# Antibody mutants against an actinomycete DUF1902 protein

The starting design was an antibody Fv modelled on a DUF1902 domain-containing protein from Actinomycetes, with its heavy chain against the target's strands and its light chain beside a helix and nearby loops. All structures and effects described here were computed, and none was confirmed by experiment.

Target: MSSPRPRGAPSTLIVEVDYIEPGRWIVAIDAPGGSFSTETNAASKVEAAARAAIAEVLRVVDVELVFVGFDGRPWSPSATD

Starting design: VH: QVQLVQSGAEVKKPGSSVKVSCKASGGSISLRIVSWVRQAPGQGLEWMGWIVPLIDSTNYAQKFQGRVIITADESSNTAYMELNSLKSEDTAVYYCAKEVRIRSDDPRKGYDDVLEIWGQGTMVTVSS VL: DIVLTQTPLSLPVSLGDQASISCRSSQSLLLSNGYTPLHWYLQKPGQSPKLLIYKVSNRASGVPDRFSGSGSGTDFTLKISRVEAEDLGVYFCSQVSYNLPGTFGAGTKLELK

Computed backbone of the complex, before any changes:
Amino acid sequence: MSSPRPRGAPSTLIVEVDYIEPGRWIVAIDAPGGSFSTETNAASKVEAAARAAIAEVLRVVDVELVFVGFDGRPWSPSATD
Amino acid sequence: QVQLVQSGAEVKKPGSSVKVSCKASGGSISLRIVSWVRQAPGQGLEWMGWIVPLIDSTNYAQKFQGRVIITADESSNTAYMELNSLKSEDTAVYYCAKEVRIRSDDPRKGYDDVLEIWGQGTMVTVSS
Amino acid sequence: DIVLTQTPLSLPVSLGDQASISCRSSQSLLLSNGYTPLHWYLQKPGQSPKLLIYKVSNRASGVPDRFSGSGSGTDFTLKISRVEAEDLGVYFCSQVSYNLPGTFGAGTKLELK
């Protein structure tokens, strides 16, 4: 009968980024309780899309993000279109 | 296909510790949550905690806080659960489980297909 | 912790029957975007649990369409339209939320009369 764990998000979330075709990027947020995803049309918009989805679904704004490609390697928008 | 293979059954005395391994093949352990769940004989499932190996982030159920240590070794693609100060009521089958996202053949679905992979379970018996 | 209460705990059936299993959450599982992380598992004798239904109503890959999930908020139901022998076992509902530990219901044993 201990107190519930303090409410709050983990301080860091992993975001998986997948290029599907020109103009279509899938942005998947790995969160406890299941992942969710969104889309964007440019690599430069991936972080903004991720943060918008996190705010909508998890209602948090001060979280660190680690971006990886679907292969698990570090990802950044400067490496692609 | 991702598979999880756990270490073999163990018989332990009260007060000792056990460390169960969960080795992934067919995919990396590093992404997404690896959960540990136990099941006492004839009873239901009990969540113990999880780890996100890439960022070494852990969360433990309050019942196990202070007794459980969940770790991962990315180089061996293996997660571990260590339970200390064992009691007879810790006798259970211990499972690891991992969420795996699969890419849909339908572009409109994206990543909404979900697969969850469970290890085969590790029986830990604690008896005096 | 969120408590999931399953009823019944034991459900005797004949093959071909419809079966219905309830899971009630101590607090709402609904997120603002309609996401509800309520899942159903089947554990057959001697096996690991297997995901059947995720996010209330989505069948996992390979799950026959005689399984359906429904509900919202705090009240959820798993239905089997025609029970087959391979459906026997223990059914668990589960939840994991972003900022709370995961929990399981106590299970419902589906067994022959």
């Amino acid at each position: 009968m201990s107190s519930p764990r303090p409410r709050g998000a983990p301080s860091t979330l992993i975001v998986e980024v997948d290029y599907i075709e020109p103009g279509r990027w899938i942005v998947a947020i790995d969160a406890p309780g299941g992942s969710f995803s969104t889309e964007t049309n440019a690599a430069s918009k991936v972080e903004a899309a991720a943060r918008a989805a996190i705010a909508e679904v998890l209602r948090v704004v001060d979280v660190e993000l680690v971006f990886v490609g679907f292969d698990g390697r570090p990802w950044s928008p400067s490496a692609t279109d | 296909q991702v598979q999880l293979v756990q270490s073999g059954a163990e018989v332990k005395k009260p007060g000792s510790s056990v460390k169960v391994s969960c080795k992934a093949s067919g995919g990396s352990i590093s992404l997404r949550i690896v959960s540990w769940v136990r099941q006492a004989p004839g009873q239901g499932l009990e969540w113990m905690g999880w780890i996100v190996p890439l960022i070494d982030s852990t969360n433990y159920a309050q019942k196990f806080q202070g007794r459980v240590i969940i770790t991962a070794d990315e180089s061996s693609n293996t997660a571990y659960m260590e339970l200390n100060s064992l009691k007879s009521e810790d006798t259970a089958v211990y499972y690891c489980a991992k969420e795996v996202r699969i890419r849909s053949d339908d572009p409109r679905k994206g990543y909404d297909d979900v697969l969850e992979i469970w290890g085969q379970g590790t029986m830990v018996t604690v008896s005096s | 912790d969120i408590v999931l209460t399953q009823t019944p705990l034991s459900l005797p059936v004949s093959l071909g029957d419809q079966a219905s299993i309830s899971c009630r959450s101590s607090q709402s599982l609904l997120l603002s975007n309609g996401y509800t992380p309520l899942h159903w598992y089947l554990q057959k004798p001697g096996q690991s649990p297997k995901l059947l239904i995720y996010k209330v109503s989505n069948r996992a890959s390979g799950v026959p369409d005689r399984f359906s999930g429904s509900g919202s908020g705090t009240d959820f139901t798993l239905k089997i339209s025609r029970v087959e022998a391979e459906d026997l076992g223990v059914y668990f509902c589960s939840q994991v939320s972003y900022n709370l530990p995961g929990t399981f219901g106590a299970g419902t044993k589906l067994e022959l009369k």

Numbering is sequential along each chain. Binder residues are labelled heavy or light, and all others belong to the target.

Heavy Arg32, Arg101 and Arg103 formed salt bridges with an acidic patch made of target Glu16, Asp18 and Asp30. Heavy Val52, Leu54 and Ile55 gathered around target Ile14, while heavy Ile33 and Trp50 rested on Pro32. Light Tyr98 lay among target Pro10, Leu13 and Leu58.

## Heavy Arg32→Tyr / Leu54→His / Arg101→Lys

This mutant was a poorer predicted binder than the starting design and was dropped. It could not be placed reliably on the target. Both arginines had paired with target Asp30 and hydrogen-bonded to Ser35, and the leucine had covered Ile14, so disruption of either the charged or the hydrophobic patch could be responsible.

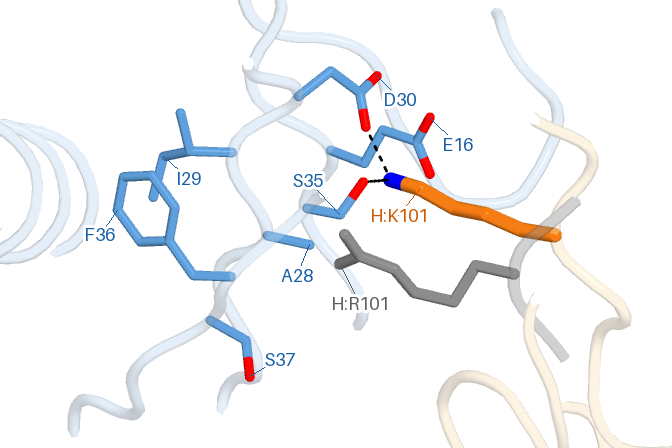
Heavy Arg101→Lys near target Glu16, Asp30 and Ser35, with the old side chain gray, the new one orange and target residues blue. The close-ups each come from a single predicted structure, whose polar contacts are dashed; the text goes by what most predictions agree on, which may be fewer bonds.

## Heavy Tyr111→Phe

This CDR-H3 mutation was predicted to be neutral and was not kept. Phenylalanine lost the hydrogen bond to target Asp18 but still lay against Asp18, Ile26 and Phe70, suggesting that the hydroxyl was dispensable.

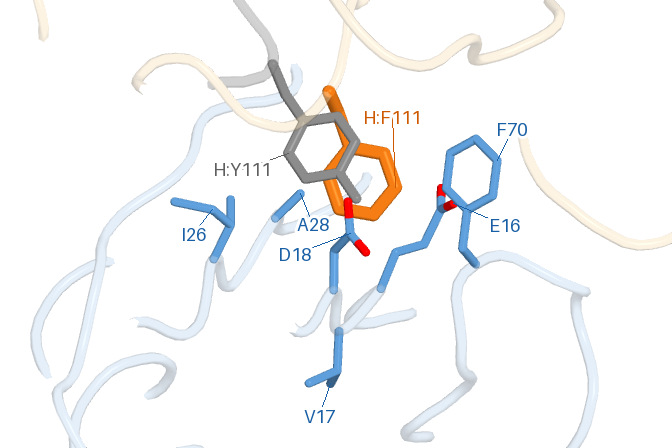
Heavy Tyr111→Phe among target Glu16, Asp18, Ile26 and Phe70.

## Light Val96→Leu

The leucine mutant was predicted to bind better and became the best design so far. Both side chains sat against target Gly33 from CDR-L3, and heavy Val52 lost contact with Ile14. The longer leucine may have fitted the glycine loop more snugly, though the contacts did not explain the gain.

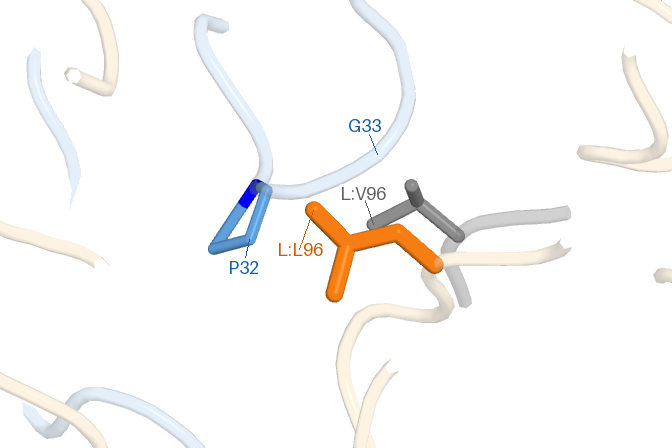
Light Val96→Leu beside target Pro32 and Gly33.

## Heavy Asn59→Gln / light Ser32→Gly

Together these gave a much better predicted binder, and both were carried forward. In CDR-H2, glutamine hydrogen-bonded to the backbone of target Gly8, which asparagine had only grazed. In CDR-L1, serine's bond to the Glu56 backbone gave way to a main-chain bond between glycine and Val57. Light Leu96 also gained a main-chain bond to Gly33. Longer reach and a more flexible loop could each have helped.

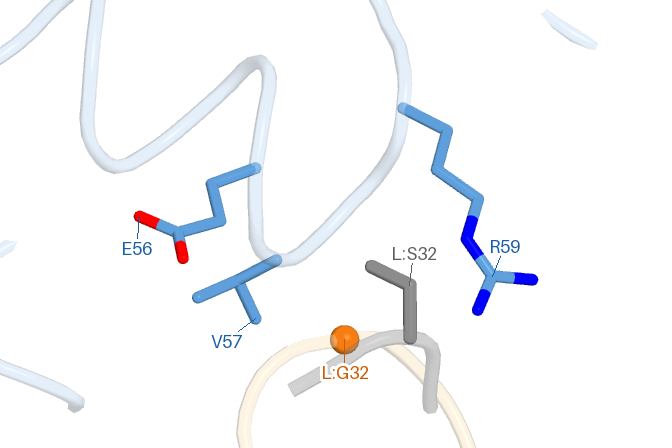
Light Ser32→Gly beside target Glu56, Val57 and Arg59.

## Heavy Trp50→Val

Valine here was predicted to be strongly deleterious and was rejected. The CDR-H2 tryptophan had spanned target Pro10 and Pro32, and without it no convincing pose emerged. Prolines stack well on aromatic rings, and valine was probably too small to substitute.

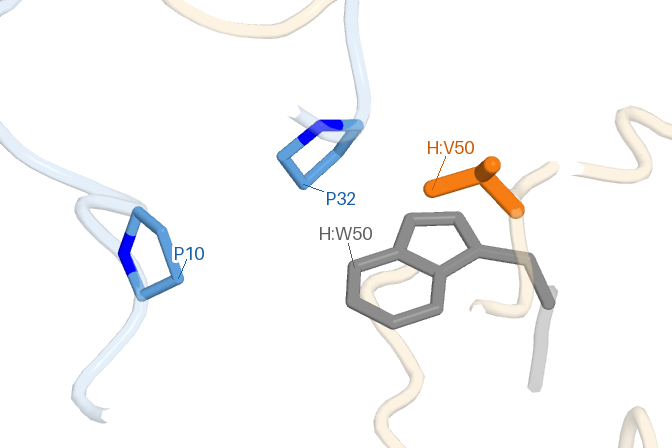
Heavy Trp50→Val with target Pro10 and Pro32.

## Heavy Lys109→Gln / light Leu31→Tyr / light Asn99→Tyr

This combination was predicted to bind better and became the best design so far. Light Tyr31 settled onto target Val57 and Leu58, where leucine had made only glancing contact. Light Tyr99 kept asparagine's contact with Pro6 but hydrogen-bonded to the backbone of Leu58 instead of Arg7. Heavy position 109 stayed unengaged, so better coverage of the helix end seemed the likelier explanation.

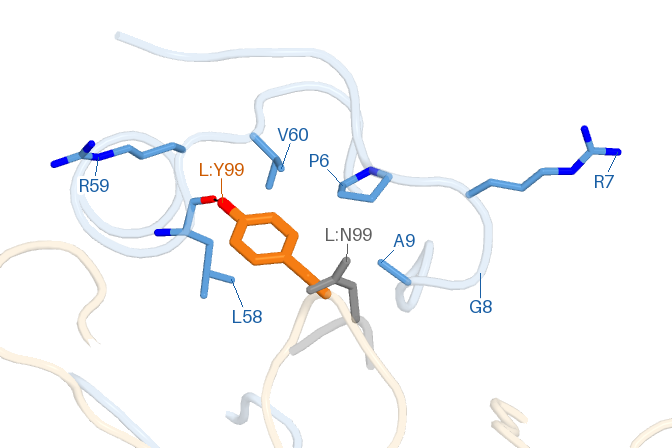
Light Asn99→Tyr near target Pro6, Arg7 and Leu58.

## Heavy Arg32→Glu / heavy Ile55→Arg / light Tyr98→Arg

The result was a far poorer predicted binder, and it was discarded. No reliable pose was found. Glutamate replaced a partner of target Glu16 and Asp30 with a like charge. The arginines put charge where isoleucine had covered Ile14 and Val66, and where tyrosine had covered Leu13, Leu58 and Val60. Any of these mismatches might have sufficed.

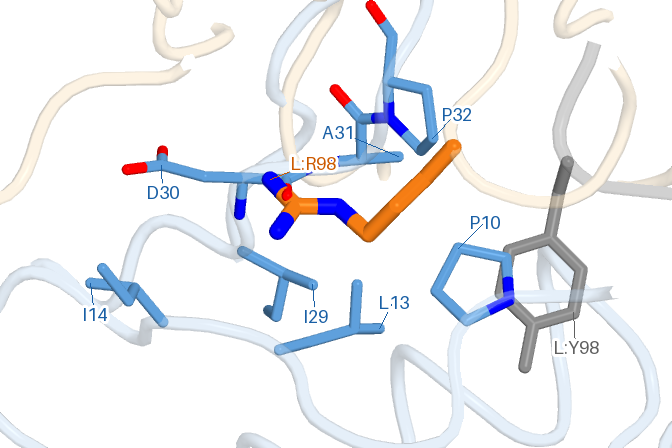
Light Tyr98→Arg, laid onto the earlier design's pose, near target Pro10, Leu13 and Pro32.

## Light Tyr31→Glu / Tyr35→His

These CDR-L1 mutations were predicted to be strongly deleterious and were not kept. Both tyrosines had packed on target Val57, and light Tyr35 had also contacted Gly34 and Phe36. The pose shifted, leaving glutamate just brushing Pro32 and Gly33, and histidine just brushing Ser35. Smaller, more polar side chains apparently suited this hydrophobic surface poorly.

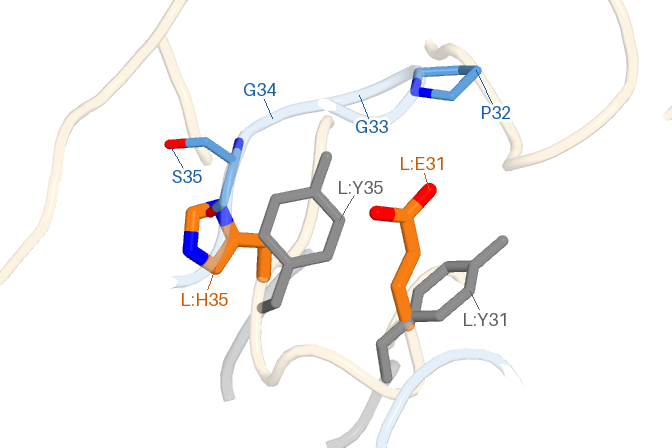
Light Tyr31→Glu and Tyr35→His near target Pro32 to Ser35, with the old binder laid onto the new pose.

## Heavy Gln109→Lys

Restoring lysine was predicted to be neutral, and glutamine stayed. Neither residue touched the target consistently, although heavy Arg101 lost contact with Phe70. This suggested that the earlier three-mutation gain came from one or both light-chain tyrosines.

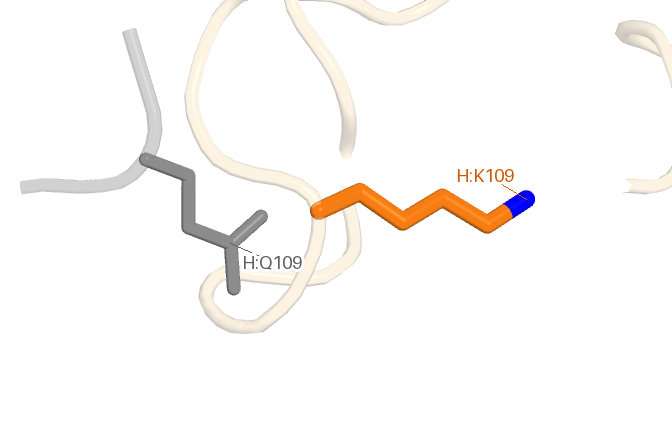
Heavy Gln109→Lys, with the old binder laid onto the new pose and no target residue close enough to draw.

## Heavy Ser57→Ile / light Leu96→His

This mutant was predicted to bind worse and was set aside. Isoleucine packed on target Thr12, which serine had hardly reached. Histidine kept leucine's Pro32 contact and main-chain bond to Gly33 but no longer packed on that glycine. A polar ring may fit the loop less well, though the isoleucine could also be at fault.

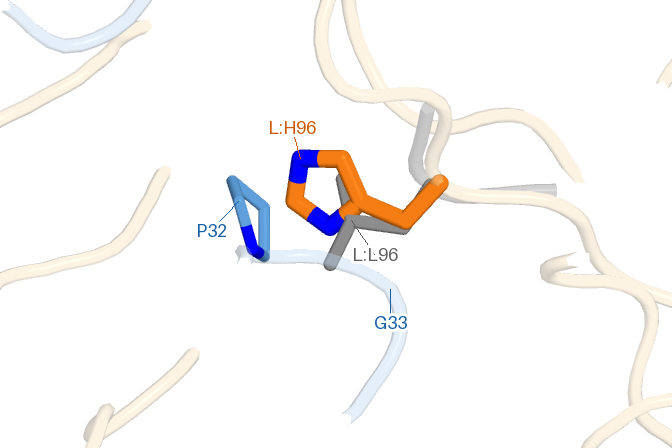
Light Leu96→His beside target Pro32 and Gly33.

## Heavy Ile33→Thr / light Gly32→Ser / light Tyr99→Gly

These three made a much poorer predicted binder and were dropped. Threonine nearly lost isoleucine's contact with target Pro32, serine traded the Val57 main-chain bond for one to Glu56, and glycine gave up tyrosine's hold on Pro6 and Leu58. New contacts from heavy Asp113 to Gly34 and Ser35 evidently did not compensate.

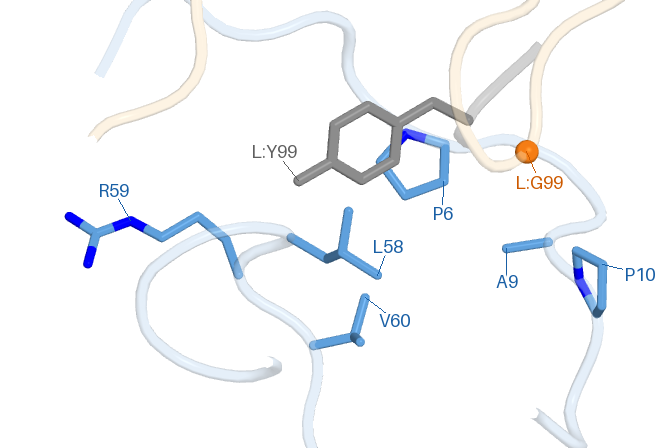
Light Tyr99→Gly near target Pro6, Pro10 and Leu58.

## Light Pro37→Thr

On its own, this CDR-L1 mutation was predicted to be strongly deleterious, and proline was retained. Both residues packed on target Gly33, and heavy Glu99 gained backbone hydrogen bonds to Gly33 and Gly34. However, heavy Ile33 left Pro32, heavy Arg101 left Phe70 and light Tyr31 left Leu58. The cost therefore seemed to be lost packing elsewhere.

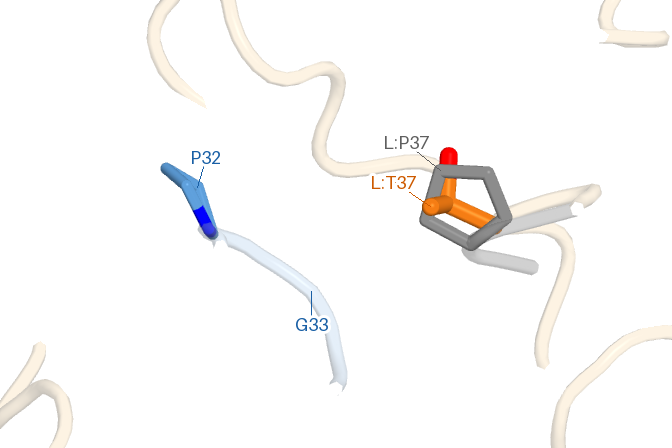
Light Pro37→Thr beside target Pro32 and Gly33.

## Heavy Tyr111→Arg / light Gly32→Arg / light Tyr99→Lys

This mutant was predicted to bind far worse and was rejected. Heavy Arg111 formed salt bridges with target Glu16 and Asp18 but lost tyrosine's packing on Ile26. Light Arg32 gave up the Val57 main-chain bond and approached the like-charged Arg59, while lysine lost the Pro6 and Leu58 contacts without finding others. The added salt bridges apparently could not offset these changes.

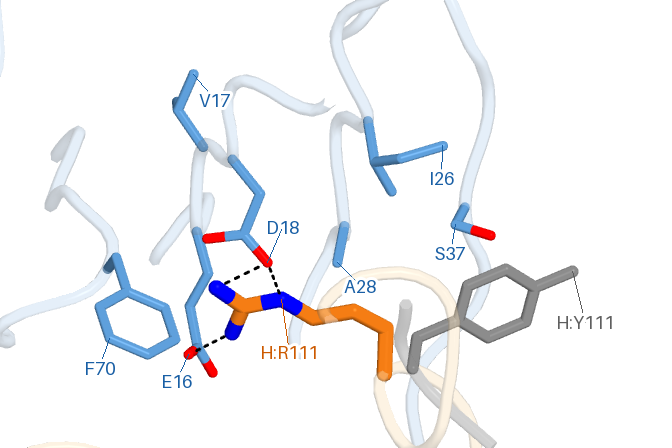
Heavy Tyr111→Arg among target Glu16, Asp18 and Ile26.

## Heavy Ile33→Trp / light Tyr35→Phe

The pair was predicted to be strongly deleterious and was discarded. Tryptophan contacted target Asp30, Ala31 and Gly34 in place of isoleucine's partner, Pro32. Phenylalanine kept tyrosine's packing on Gly34, Phe36 and Val57 but could not hydrogen-bond to the Gly34 backbone. Either the extra bulk or the missing hydroxyl could explain the outcome.

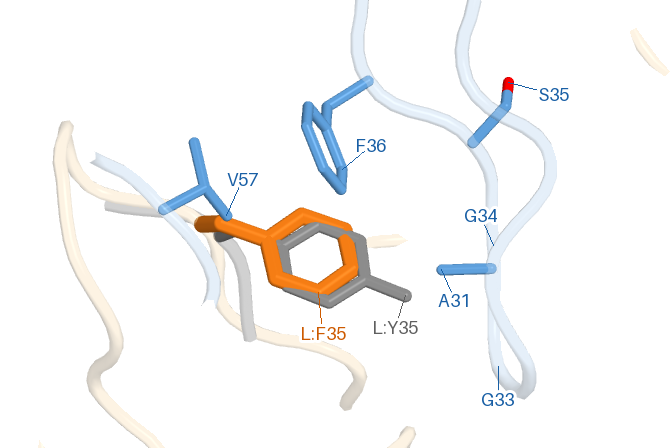
Light Tyr35→Phe near target Gly34, Phe36 and Val57.

## Heavy Gln59→Met / light Pro37→Thr / light Tyr99→Lys

This mutant was a better predicted binder, and all three mutations were carried forward. Methionine traded the Gly8 hydrogen bond for packing on target Pro10, and lysine lay on Ser11 instead of contacting Pro6 and Leu58. Threonine stayed on Gly33, to which heavy Glu99 again gained a hydrogen bond. Both light mutations had appeared in much poorer predicted binders, so their effects probably depended on context. Methionine's nonpolar contact may have helped, but it was never tested alone.

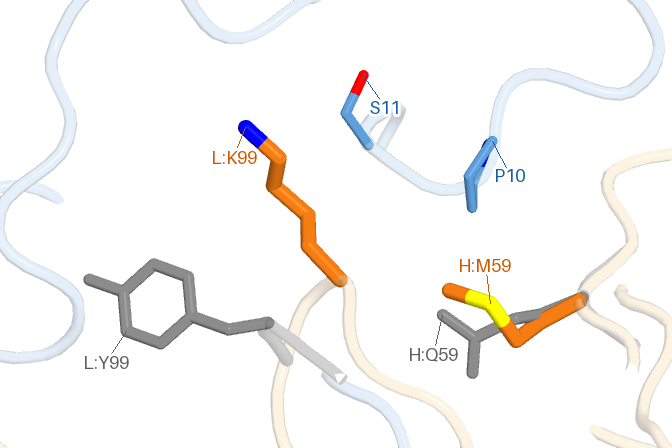
Heavy Gln59→Met and light Tyr99→Lys near target Pro10 and Ser11, with the old binder laid onto the new pose.

## Heavy Glu99→Met / light Gly32→Phe

These mutations gave a far poorer predicted binder and were not kept. The mutant had no dependable pose. Methionine could not reproduce the CDR-H3 glutamate's hydrogen bond to the target Gly33 backbone, and phenylalanine may have crowded the close main-chain approach to Val57.

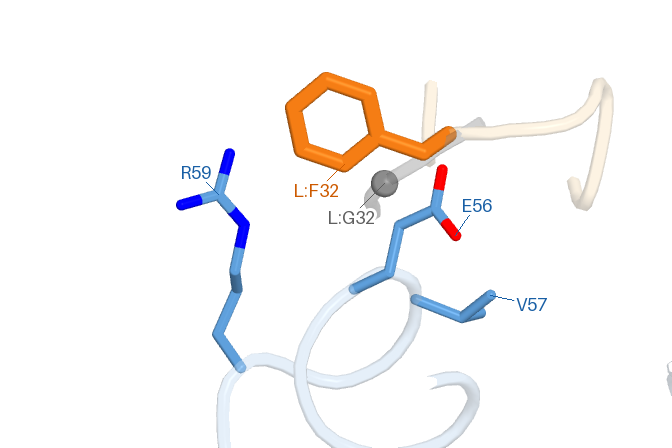
Light Gly32→Phe beside target Glu56, Val57 and Arg59.

## Light His39→Tyr

Tyrosine was predicted to bind worse, so histidine stayed in CDR-L1. Both hydrogen-bonded to the backbone of target Gly33, and tyrosine also packed on it. However, heavy Val52 lost Ile14 and light Lys99 lost Ser11, hinting that the larger ring disturbed the fit.

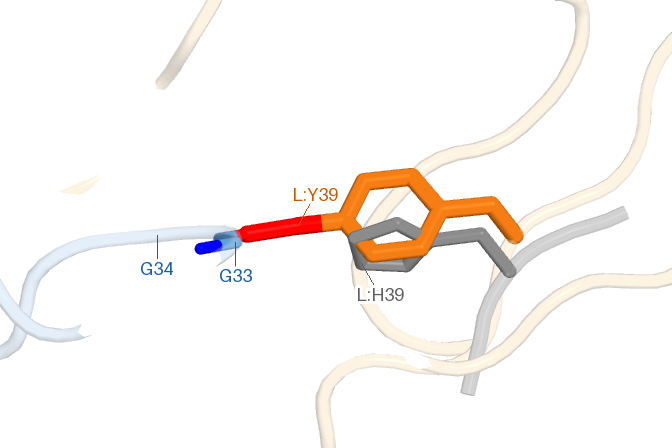
Light His39→Tyr beside target Gly33 and Gly34.

## What the predictions favored

The best design overall was the heavy Gln59→Met / light Pro37→Thr / light Tyr99→Lys mutant. It was predicted to bind far better than the start, with a confidently modelled interface. Its net mutations were heavy Asn59→Met / Lys109→Gln and light Leu31→Tyr / Ser32→Gly / Pro37→Thr / Val96→Leu / Asn99→Lys.

Final design: VH: QVQLVQSGAEVKKPGSSVKVSCKASGGSISLRIVSWVRQAPGQGLEWMGWIVPLIDSTMYAQKFQGRVIITADESSNTAYMELNSLKSEDTAVYYCAKEVRIRSDDPRQGYDDVLEIWGQGTMVTVSS VL: DIVLTQTPLSLPVSLGDQASISCRSSQSLLYGNGYTTLHWYLQKPGQSPKLLIYKVSNRASGVPDRFSGSGSGTDFTLKISRVEAEDLGVYFCSQLSYKLPGTFGAGTKLELK

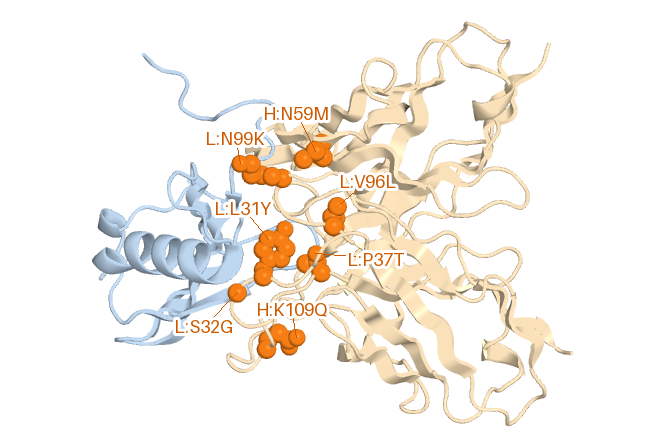
The final complex, with the target pale blue, the binder pale orange and side chains that differ from the start as orange spheres.

The predictions favored a close fit around the target's Pro32–Gly34 loop. Single mutations supported tryptophan at heavy 50, leucine at light 96 and histidine at light 39. Heavy Ile33 packed on the same loop, and heavy Glu99 hydrogen-bonded to its backbone.

Mostly on the evidence of combined mutations, they also favored tyrosines at light 31, 35 and 98 over the hydrophobic surface around target Val57 and Leu58, with glycine at light 32. Aliphatic residues at heavy 52, 54 and 55 covered Ile14, and arginines at heavy 32 and 101 met the acidic patch. Either tyrosine or phenylalanine served at heavy 111, while heavy 109 mattered little.

The changes to avoid, by these predictions, were shrinking heavy Trp50, putting charge on hydrophobic patches or beside like charges, and adding bulk at light 32 or 39. Light Thr37 was favored only together with its accompanying mutations.